# Antibody Fv variants against a PemK-like protein

The target is a PemK-like family protein from Lactobacillaceae.

Target sequence: MFQTFKRGDIVLMNFNPSKGHEQKGYRPALVWTNQEAQTVSGFAVVIPITSHDKNYPLHVRIDNKTDNIRGVIMVDQLISIDLMARHLKLVGNCGKHILDEVDSIVADMTD

Starting Fv, with the heavy and light chains each numbered sequentially: VH: QVQLQESGPGLVKPSQTLSLTCSFSGFSFDDEMRVMGWIRQPSGKGLEWLAYIFQEYGSFYNPSLKSRLTISKDTSKNQVSLKITSVTAADTAVYFCARIEPMAFAYWGQGTLVTVSS VL: DIQMTQSTSSLSASVGDRVTITCRASQRINGDLAWYQQKPGKAVKLLIYYASTLQSGVPSRFSGSGSGTDYTLTISSLQQEDFATYFCQQELMTPWTFGQGTKLEIK

Here is the predicted structure of the unmutated complex.
Amino acid sequence: MFQTFKRGDIVLMNFNPSKGHEQKGYRPALVWTNQEAQTVSGFAVVIPITSHDKNYPLHVRIDNKTDNIRGVIMVDQLISIDLMARHLKLVGNCGKHILDEVDSIVADMTD
Amino acid sequence: QVQLQESGPGLVKPSQTLSLTCSFSGFSFDDEMRVMGWIRQPSGKGLEWLAYIFQEYGSFYNPSLKSRLTISKDTSKNQVSLKITSVTAADTAVYFCARIEPMAFAYWGQGTLVTVSS
Amino acid sequence: DIQMTQSTSSLSASVGDRVTITCRASQRINGDLAWYQQKPGKAVKLLIYYASTLQSGVPSRFSGSGSGTDYTLTISSLQQEDFATYFCQQELMTPWTFGQGTKLEIK
């Protein structure tokens, strides 16, 4: 059995190797898909976080008062990752407020 | 070459604030891959993670001490600092700073002893 | 919180011996485990990460193995400089936690 994560968990992971304008390096990411989906597939959809806020409409600013986590969730750059092949370090959770905002943007992207 | 050096007060009285500084060289905070942290070791005992700071993304604390800990950085001086408020004898330890590579504490300082005694 | 247990606090061995140090996690950690070497007055040294990946510059006589909750560090032929204390650490989630350490002493 591999480790699964809750919706809204903030994990640290190495995005390398990457291609083109894909995110690279070791950075935080939001776990977007639920544990049941992860268990069934062995994959999670994660959304990378950047410290560089360019005020894009598909980005969500993190205002997590309890965990002192800062950055911008780049919803347009969501990716599916193999939970058995990648090492994720759990460091917090973004909370319901931020997760609801992310969910709304994803819904708009598939409308 | 990555190098880390802790400095601290040596001796602190109970109820005071303990302040520690880690000076580093061989890298900078200008990359999103920089994670620095503090670990302590009481004499003859195991290692306890205290806190880390991840560039501009935030600060993370061991829940058992969270209300007493503050980690901060000074990017212009290549320094990371830790404060522990309301110290007791239980805070007597060797304090290490360390840098996390993606998966582990890859670089450590040699540690600095702090004794809490009246 | 994930608790890490090294059931053996000290081992005695001779130069040339094969030595195995064990570590157990309170829950599965998917190989997110590191091994460290500590000598008095020296910086702590990372030996192994991801349970079995050798850190750059570490002699090949060191190896790591294990899965789930049970992990081992092996020194295939003990050298004089290997007498030290060895710690495991889980890398899966905060708070990061360490085993109590296993001191390796000369016989």

None of these binders has been made or tested, so every structure and binding effect here is a prediction.

## Round 1: heavy Y57→R

Q: Consider heavy Y57→R in CDR-H2. Does it raise, lower or preserve predicted binding?

A: It lowers it sharply. The tyrosine lies against target P28, I49, T50 and S51 and hydrogen-bonds to the backbone of I49, S51 and R70. With arginine, the binder cannot be placed reliably. A flexible, charged side chain is probably a poor substitute for the ring. The starting design remains the reference, the best design so far.

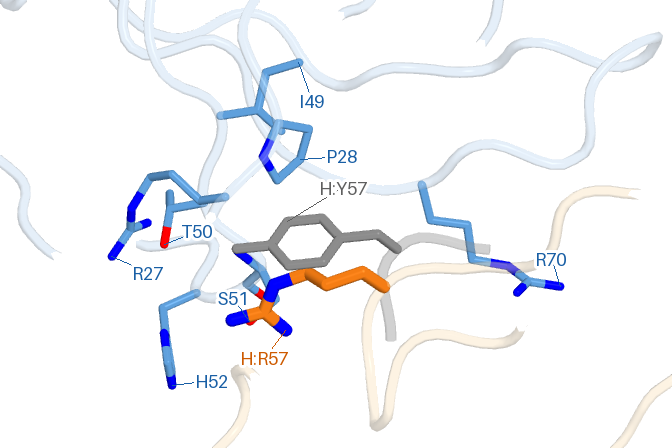
Heavy Y57→R laid onto the earlier pose, with the old side chain gray, the new one orange and target residues, including P28, I49 and S51, blue. Throughout, dashed lines are the polar contacts of just the one model drawn; only those that persist from model to model count as bonds in the text.

## Round 2: heavy F60→V

Q: In what direction, if any, does heavy F60→V in CDR-H2 move predicted binding?

A: Upward, and this variant becomes the reference. Phenylalanine touches target I69 and V91, while valine keeps only I69. Heavy F54 trades target R27 and P28 for I69, and light R28 reaches target M1. The smaller hydrophobic side chain may let its neighbors settle more comfortably around I69.

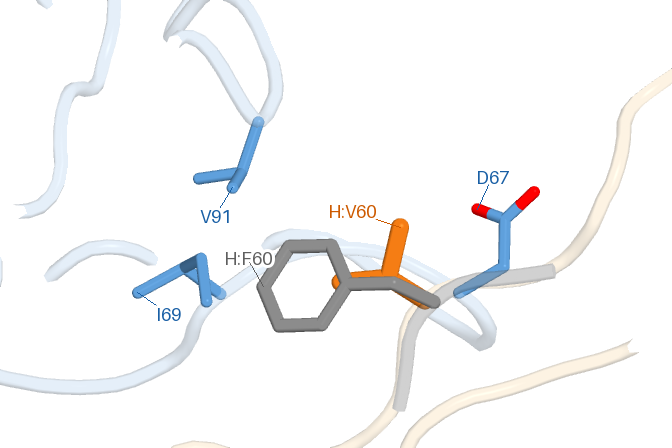
Heavy F60→V with target D67, I69 and V91.

## Round 3: heavy G58→Q

Q: Is the Fv a worse binder than the reference after heavy G58→Q in CDR-H2?

A: Yes, it is predicted to bind far worse, so glycine stays. The glycine only grazes target N68 and R70, yet the glutamine variant has no dependable modelled placement. This spot beside heavy Y57 may lack room for a side chain, or need a backbone shape that glycine adopts easily.

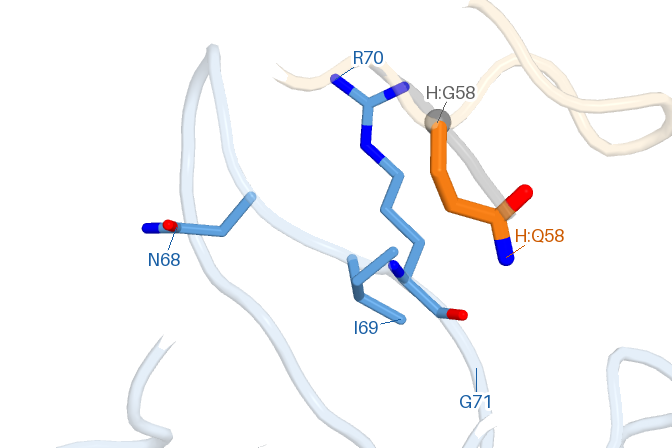
Heavy G58→Q laid onto the earlier pose, with target N68, I69, R70 and G71.

## Round 4: light L92→W

Q: Is the light L92→W variant, altered in CDR-L3, a stronger binder?

A: No, it is predicted to be much weaker, and the reference stands. Leucine rests against target Q3 while its backbone hydrogen-bonds to that of target L90. The variant's position on the target is uncertain, but the bulky indole plausibly keeps those backbones from pairing.

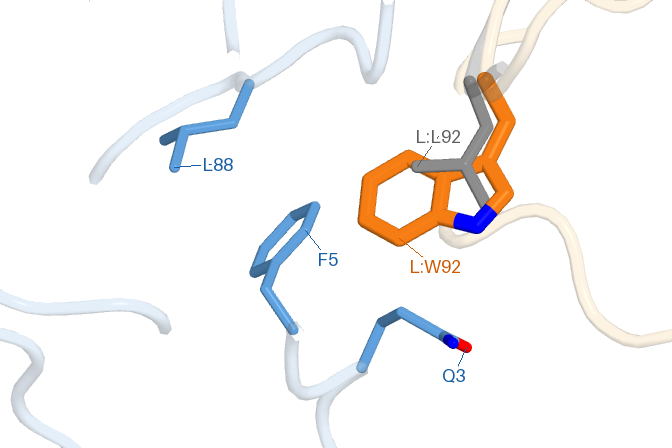
Light L92→W with target Q3, F5 and L88.

## Round 5: heavy R34→D

Q: Consider heavy R34→D in CDR-H1. Does it raise, lower or preserve binding?

A: It raises predicted binding, and the replacement is carried forward. Neither residue touches the target consistently, so direct contacts do not explain the gain. Heavy Y57 does recover a hydrogen bond to the target S51 backbone, also seen in the starting design. Reversing the charge may act through loop shape or longer-range electrostatics.

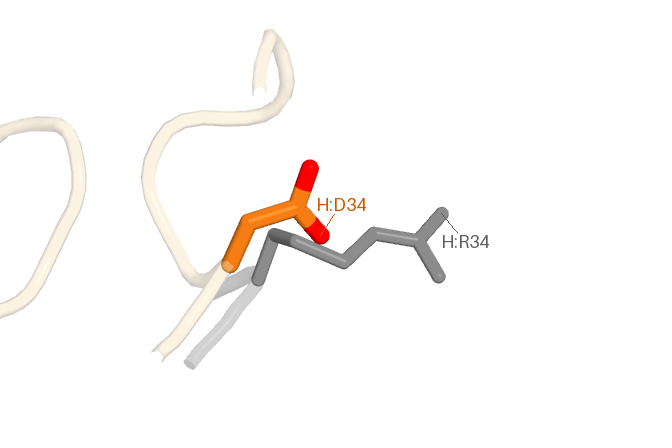
Heavy R34→D, with no target residue close enough to draw.

## Round 6: heavy Y57→F

Q: Which way, if any, does heavy Y57→F move binding?

A: Predicted binding stays about level, and the reference keeps tyrosine. Phenylalanine retains the contacts with target P28, I49, T50, S51 and I69, plus the backbone bond to R70. It loses the hydrogen bonds to target R27 and the I49 and S51 backbone. Set beside the arginine result, this suggests that the ring matters more than its hydroxyl.

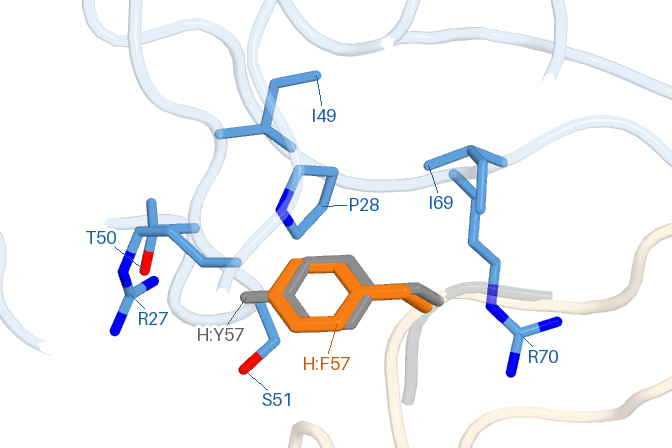
Heavy Y57→F with target residues including R27, P28, I49, S51 and I69.

## Round 7: light D32→Q

Q: Does light D32→Q in CDR-L1 leave a worse binder than the reference?

A: No, it is predicted to bind better and becomes the new reference. Aspartate hydrogen-bonds to target H87. Glutamine instead lies against H87 and hydrogen-bonds to the backbone of target L88. Its extra length and its amide, which can donate as well as accept hydrogen bonds, probably make that link possible.

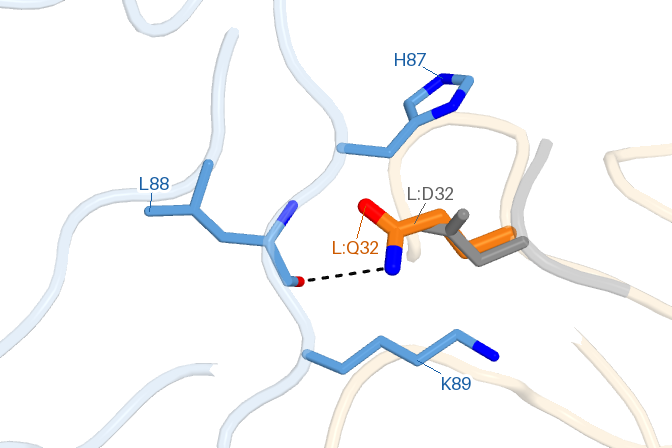
Light D32→Q with target H87, L88 and K89.

## Round 8: heavy M103→W

Q: Does heavy M103→W in CDR-H3 make a stronger binder?

A: No, it is expected to bind about as well, so methionine stays. Tryptophan gives up methionine's packing against target Y26 and K89 but keeps the hydrogen bond from its own backbone to K89. The backbone of neighboring heavy P102 gains bonds to both target residues, which may offset the loss.

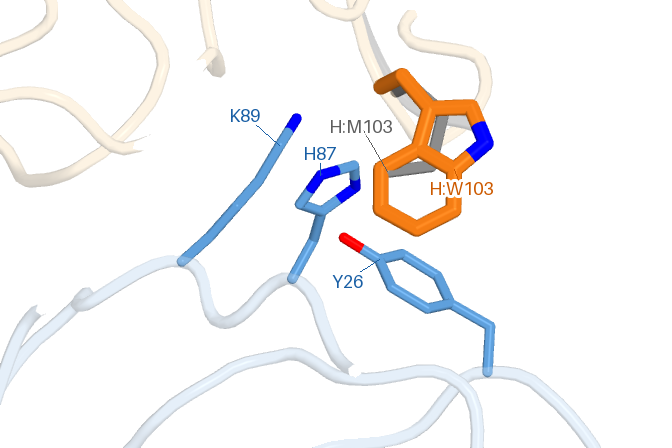
Heavy M103→W with target Y26, H87 and K89.

## Round 9: heavy S59→Q

Q: Consider heavy S59→Q in CDR-H2. Does it raise, lower or preserve binding?

A: It roughly preserves predicted binding and is not adopted. Serine skims target D67 and N68, and glutamine adds only faint contact with T66 and R70. Elsewhere, light Q27 gains a hydrogen bond to target Q3. Heavy position 59 seems too peripheral for the extra reach to count.

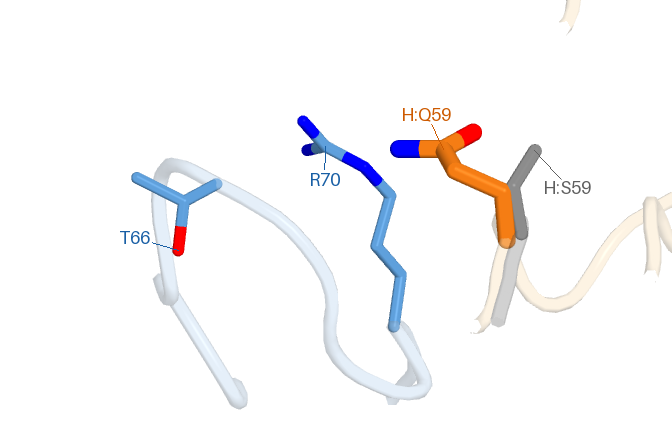
Heavy S59→Q with target T66 and R70.

## Round 10: light Q32→H

Q: In what direction, if any, does light Q32→H move predicted binding?

A: Downward, so glutamine stays. Histidine still sits against target H87, but the bond to the L88 backbone disappears. A new contact between light E91 and target K89 does not make up the difference. The rigid ring presumably cannot put a polar atom where glutamine does.

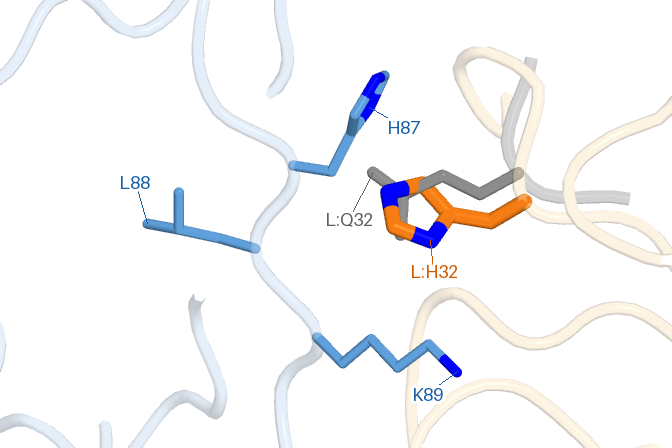
Light Q32→H with target H87, L88 and K89.

## Round 11: light T94→V

Q: Is the Fv worse than the reference after light T94→V in CDR-L3?

A: No, computed binding is about the same, and the reference is unchanged. Both residues touch target V91 and pair backbone to backbone with target L90. The variant also gains a hydrogen bond from light Q27 to target Q3. Valine has nearly threonine's shape, so the hydroxyl appears dispensable.

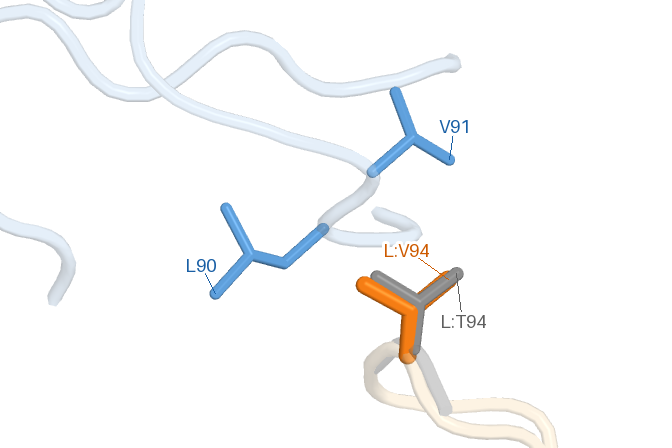
Light T94→V with target L90 and V91.

## Round 12: heavy M103→V

Q: Is the heavy M103→V variant a stronger binder?

A: No, it is predicted to bind about as well, and methionine is retained. Valine still meets target Y26 and keeps its backbone hydrogen bond to target K89, though it no longer rests against that lysine. Methionine, tryptophan and valine all share this bond, which may explain the tolerance for such different sizes.

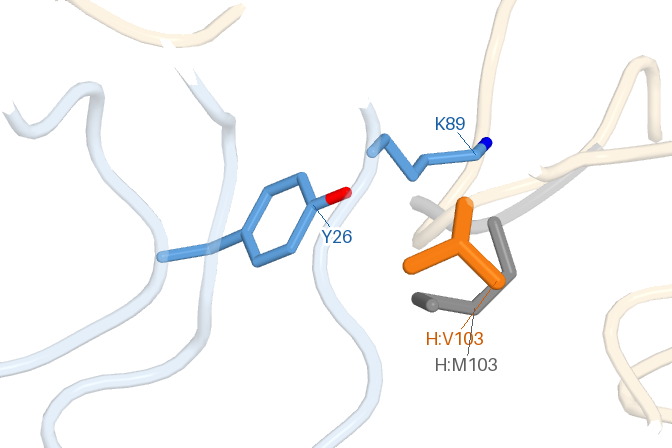
Heavy M103→V with target Y26 and K89.

## Round 13: heavy E56→D

Q: Consider heavy E56→D in CDR-H2. Does it raise, lower or preserve binding?

A: It more or less preserves predicted binding, so glutamate stays. Both acids lie against target S51. With charge and contact intact, shortening the side chain by one carbon seems to matter little.

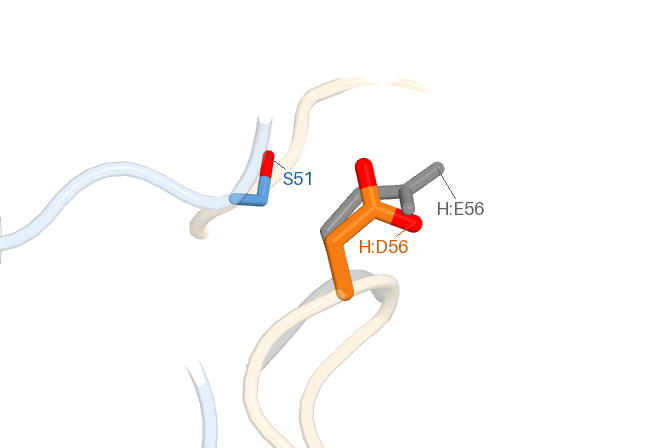
Heavy E56→D with target S51.

## Round 14: light Q32→L

Q: Which way, if any, does light Q32→L move predicted binding?

A: Downward, and the reference keeps glutamine. Leucine maintains contact with target H87, but its nonpolar side chain cannot hydrogen-bond to the L88 backbone. Heavy V60 also loses touch with target I69. As with histidine, contact with H87 alone appears unable to match what glutamine offers.

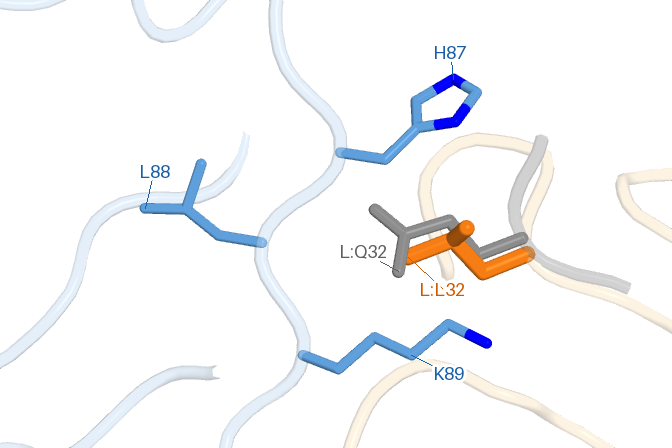
Light Q32→L with target H87, L88 and K89.

## Round 15: heavy G58→E

Q: Is the Fv a worse binder than the reference after heavy G58→E?

A: Yes, it is predicted to bind far worse, and the replacement is dropped. Glutamate lies against target R70, which glycine only brushes, and light N30 picks up target Q3. However, heavy M33 loses target R27 and P28, and heavy F54 loses target I69. An acid beside an arginine looks attractive, but both glutamate and glutamine seem to disturb how this loop seats.

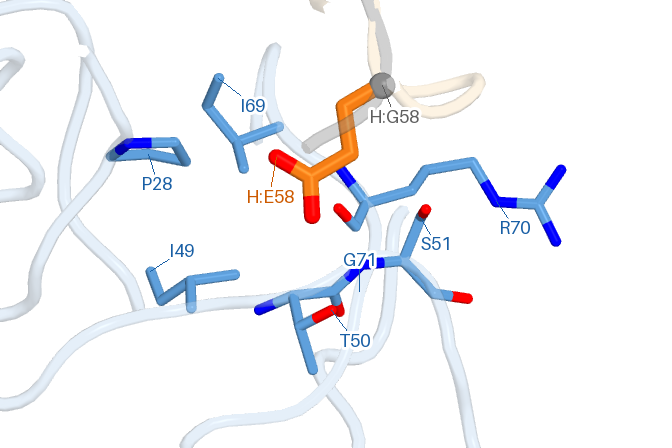
Heavy G58→E, with the old binder laid onto the new pose, near target residues including P28, I69 and R70.

## The final design

The best design combines heavy F60→V, heavy R34→D and light D32→Q. It is predicted to bind far better than the start, and its interface is modelled with confidence.

Final sequence: VH: QVQLQESGPGLVKPSQTLSLTCSFSGFSFDDEMDVMGWIRQPSGKGLEWLAYIFQEYGSVYNPSLKSRLTISKDTSKNQVSLKITSVTAADTAVYFCARIEPMAFAYWGQGTLVTVSS VL: DIQMTQSTSSLSASVGDRVTITCRASQRINGQLAWYQQKPGKAVKLLIYYASTLQSGVPSRFSGSGSGTDYTLTISSLQQEDFATYFCQQELMTPWTFGQGTKLEIK

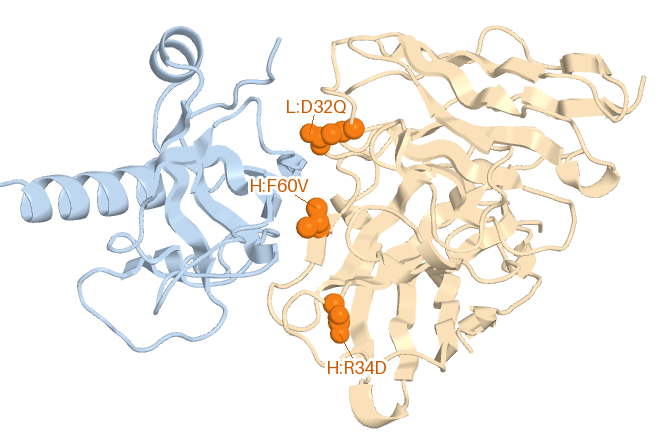
The final complex, with the target pale blue, the binder pale orange and side chains that differ from the start as orange spheres.

## What this target wants from a binder

The predictions favor an aromatic ring at heavy 57, either tyrosine or phenylalanine, set against target P28, I49 to S51 and I69. They favor glycine next door at heavy 58, and valine over phenylalanine at heavy 60. Aspartate beats arginine at heavy 34, apparently indirectly.

Along target H87 to V91, they favor hydrogen bonds to the backbone. Glutamine at light 32 reaches L88, while leucine at light 92 and threonine or valine at light 94 pair with L90. The final model also has salt bridges from heavy E32 to target R27 and from light E91 to target K89, though no replacement probes them.

Heavy 56, 59 and 103 tolerate the replacements tried, with no clear predicted gain. The choices to avoid are arginine at heavy 57, glutamine or glutamate at heavy 58 and tryptophan at light 92, followed at a smaller predicted cost by histidine or leucine at light 32.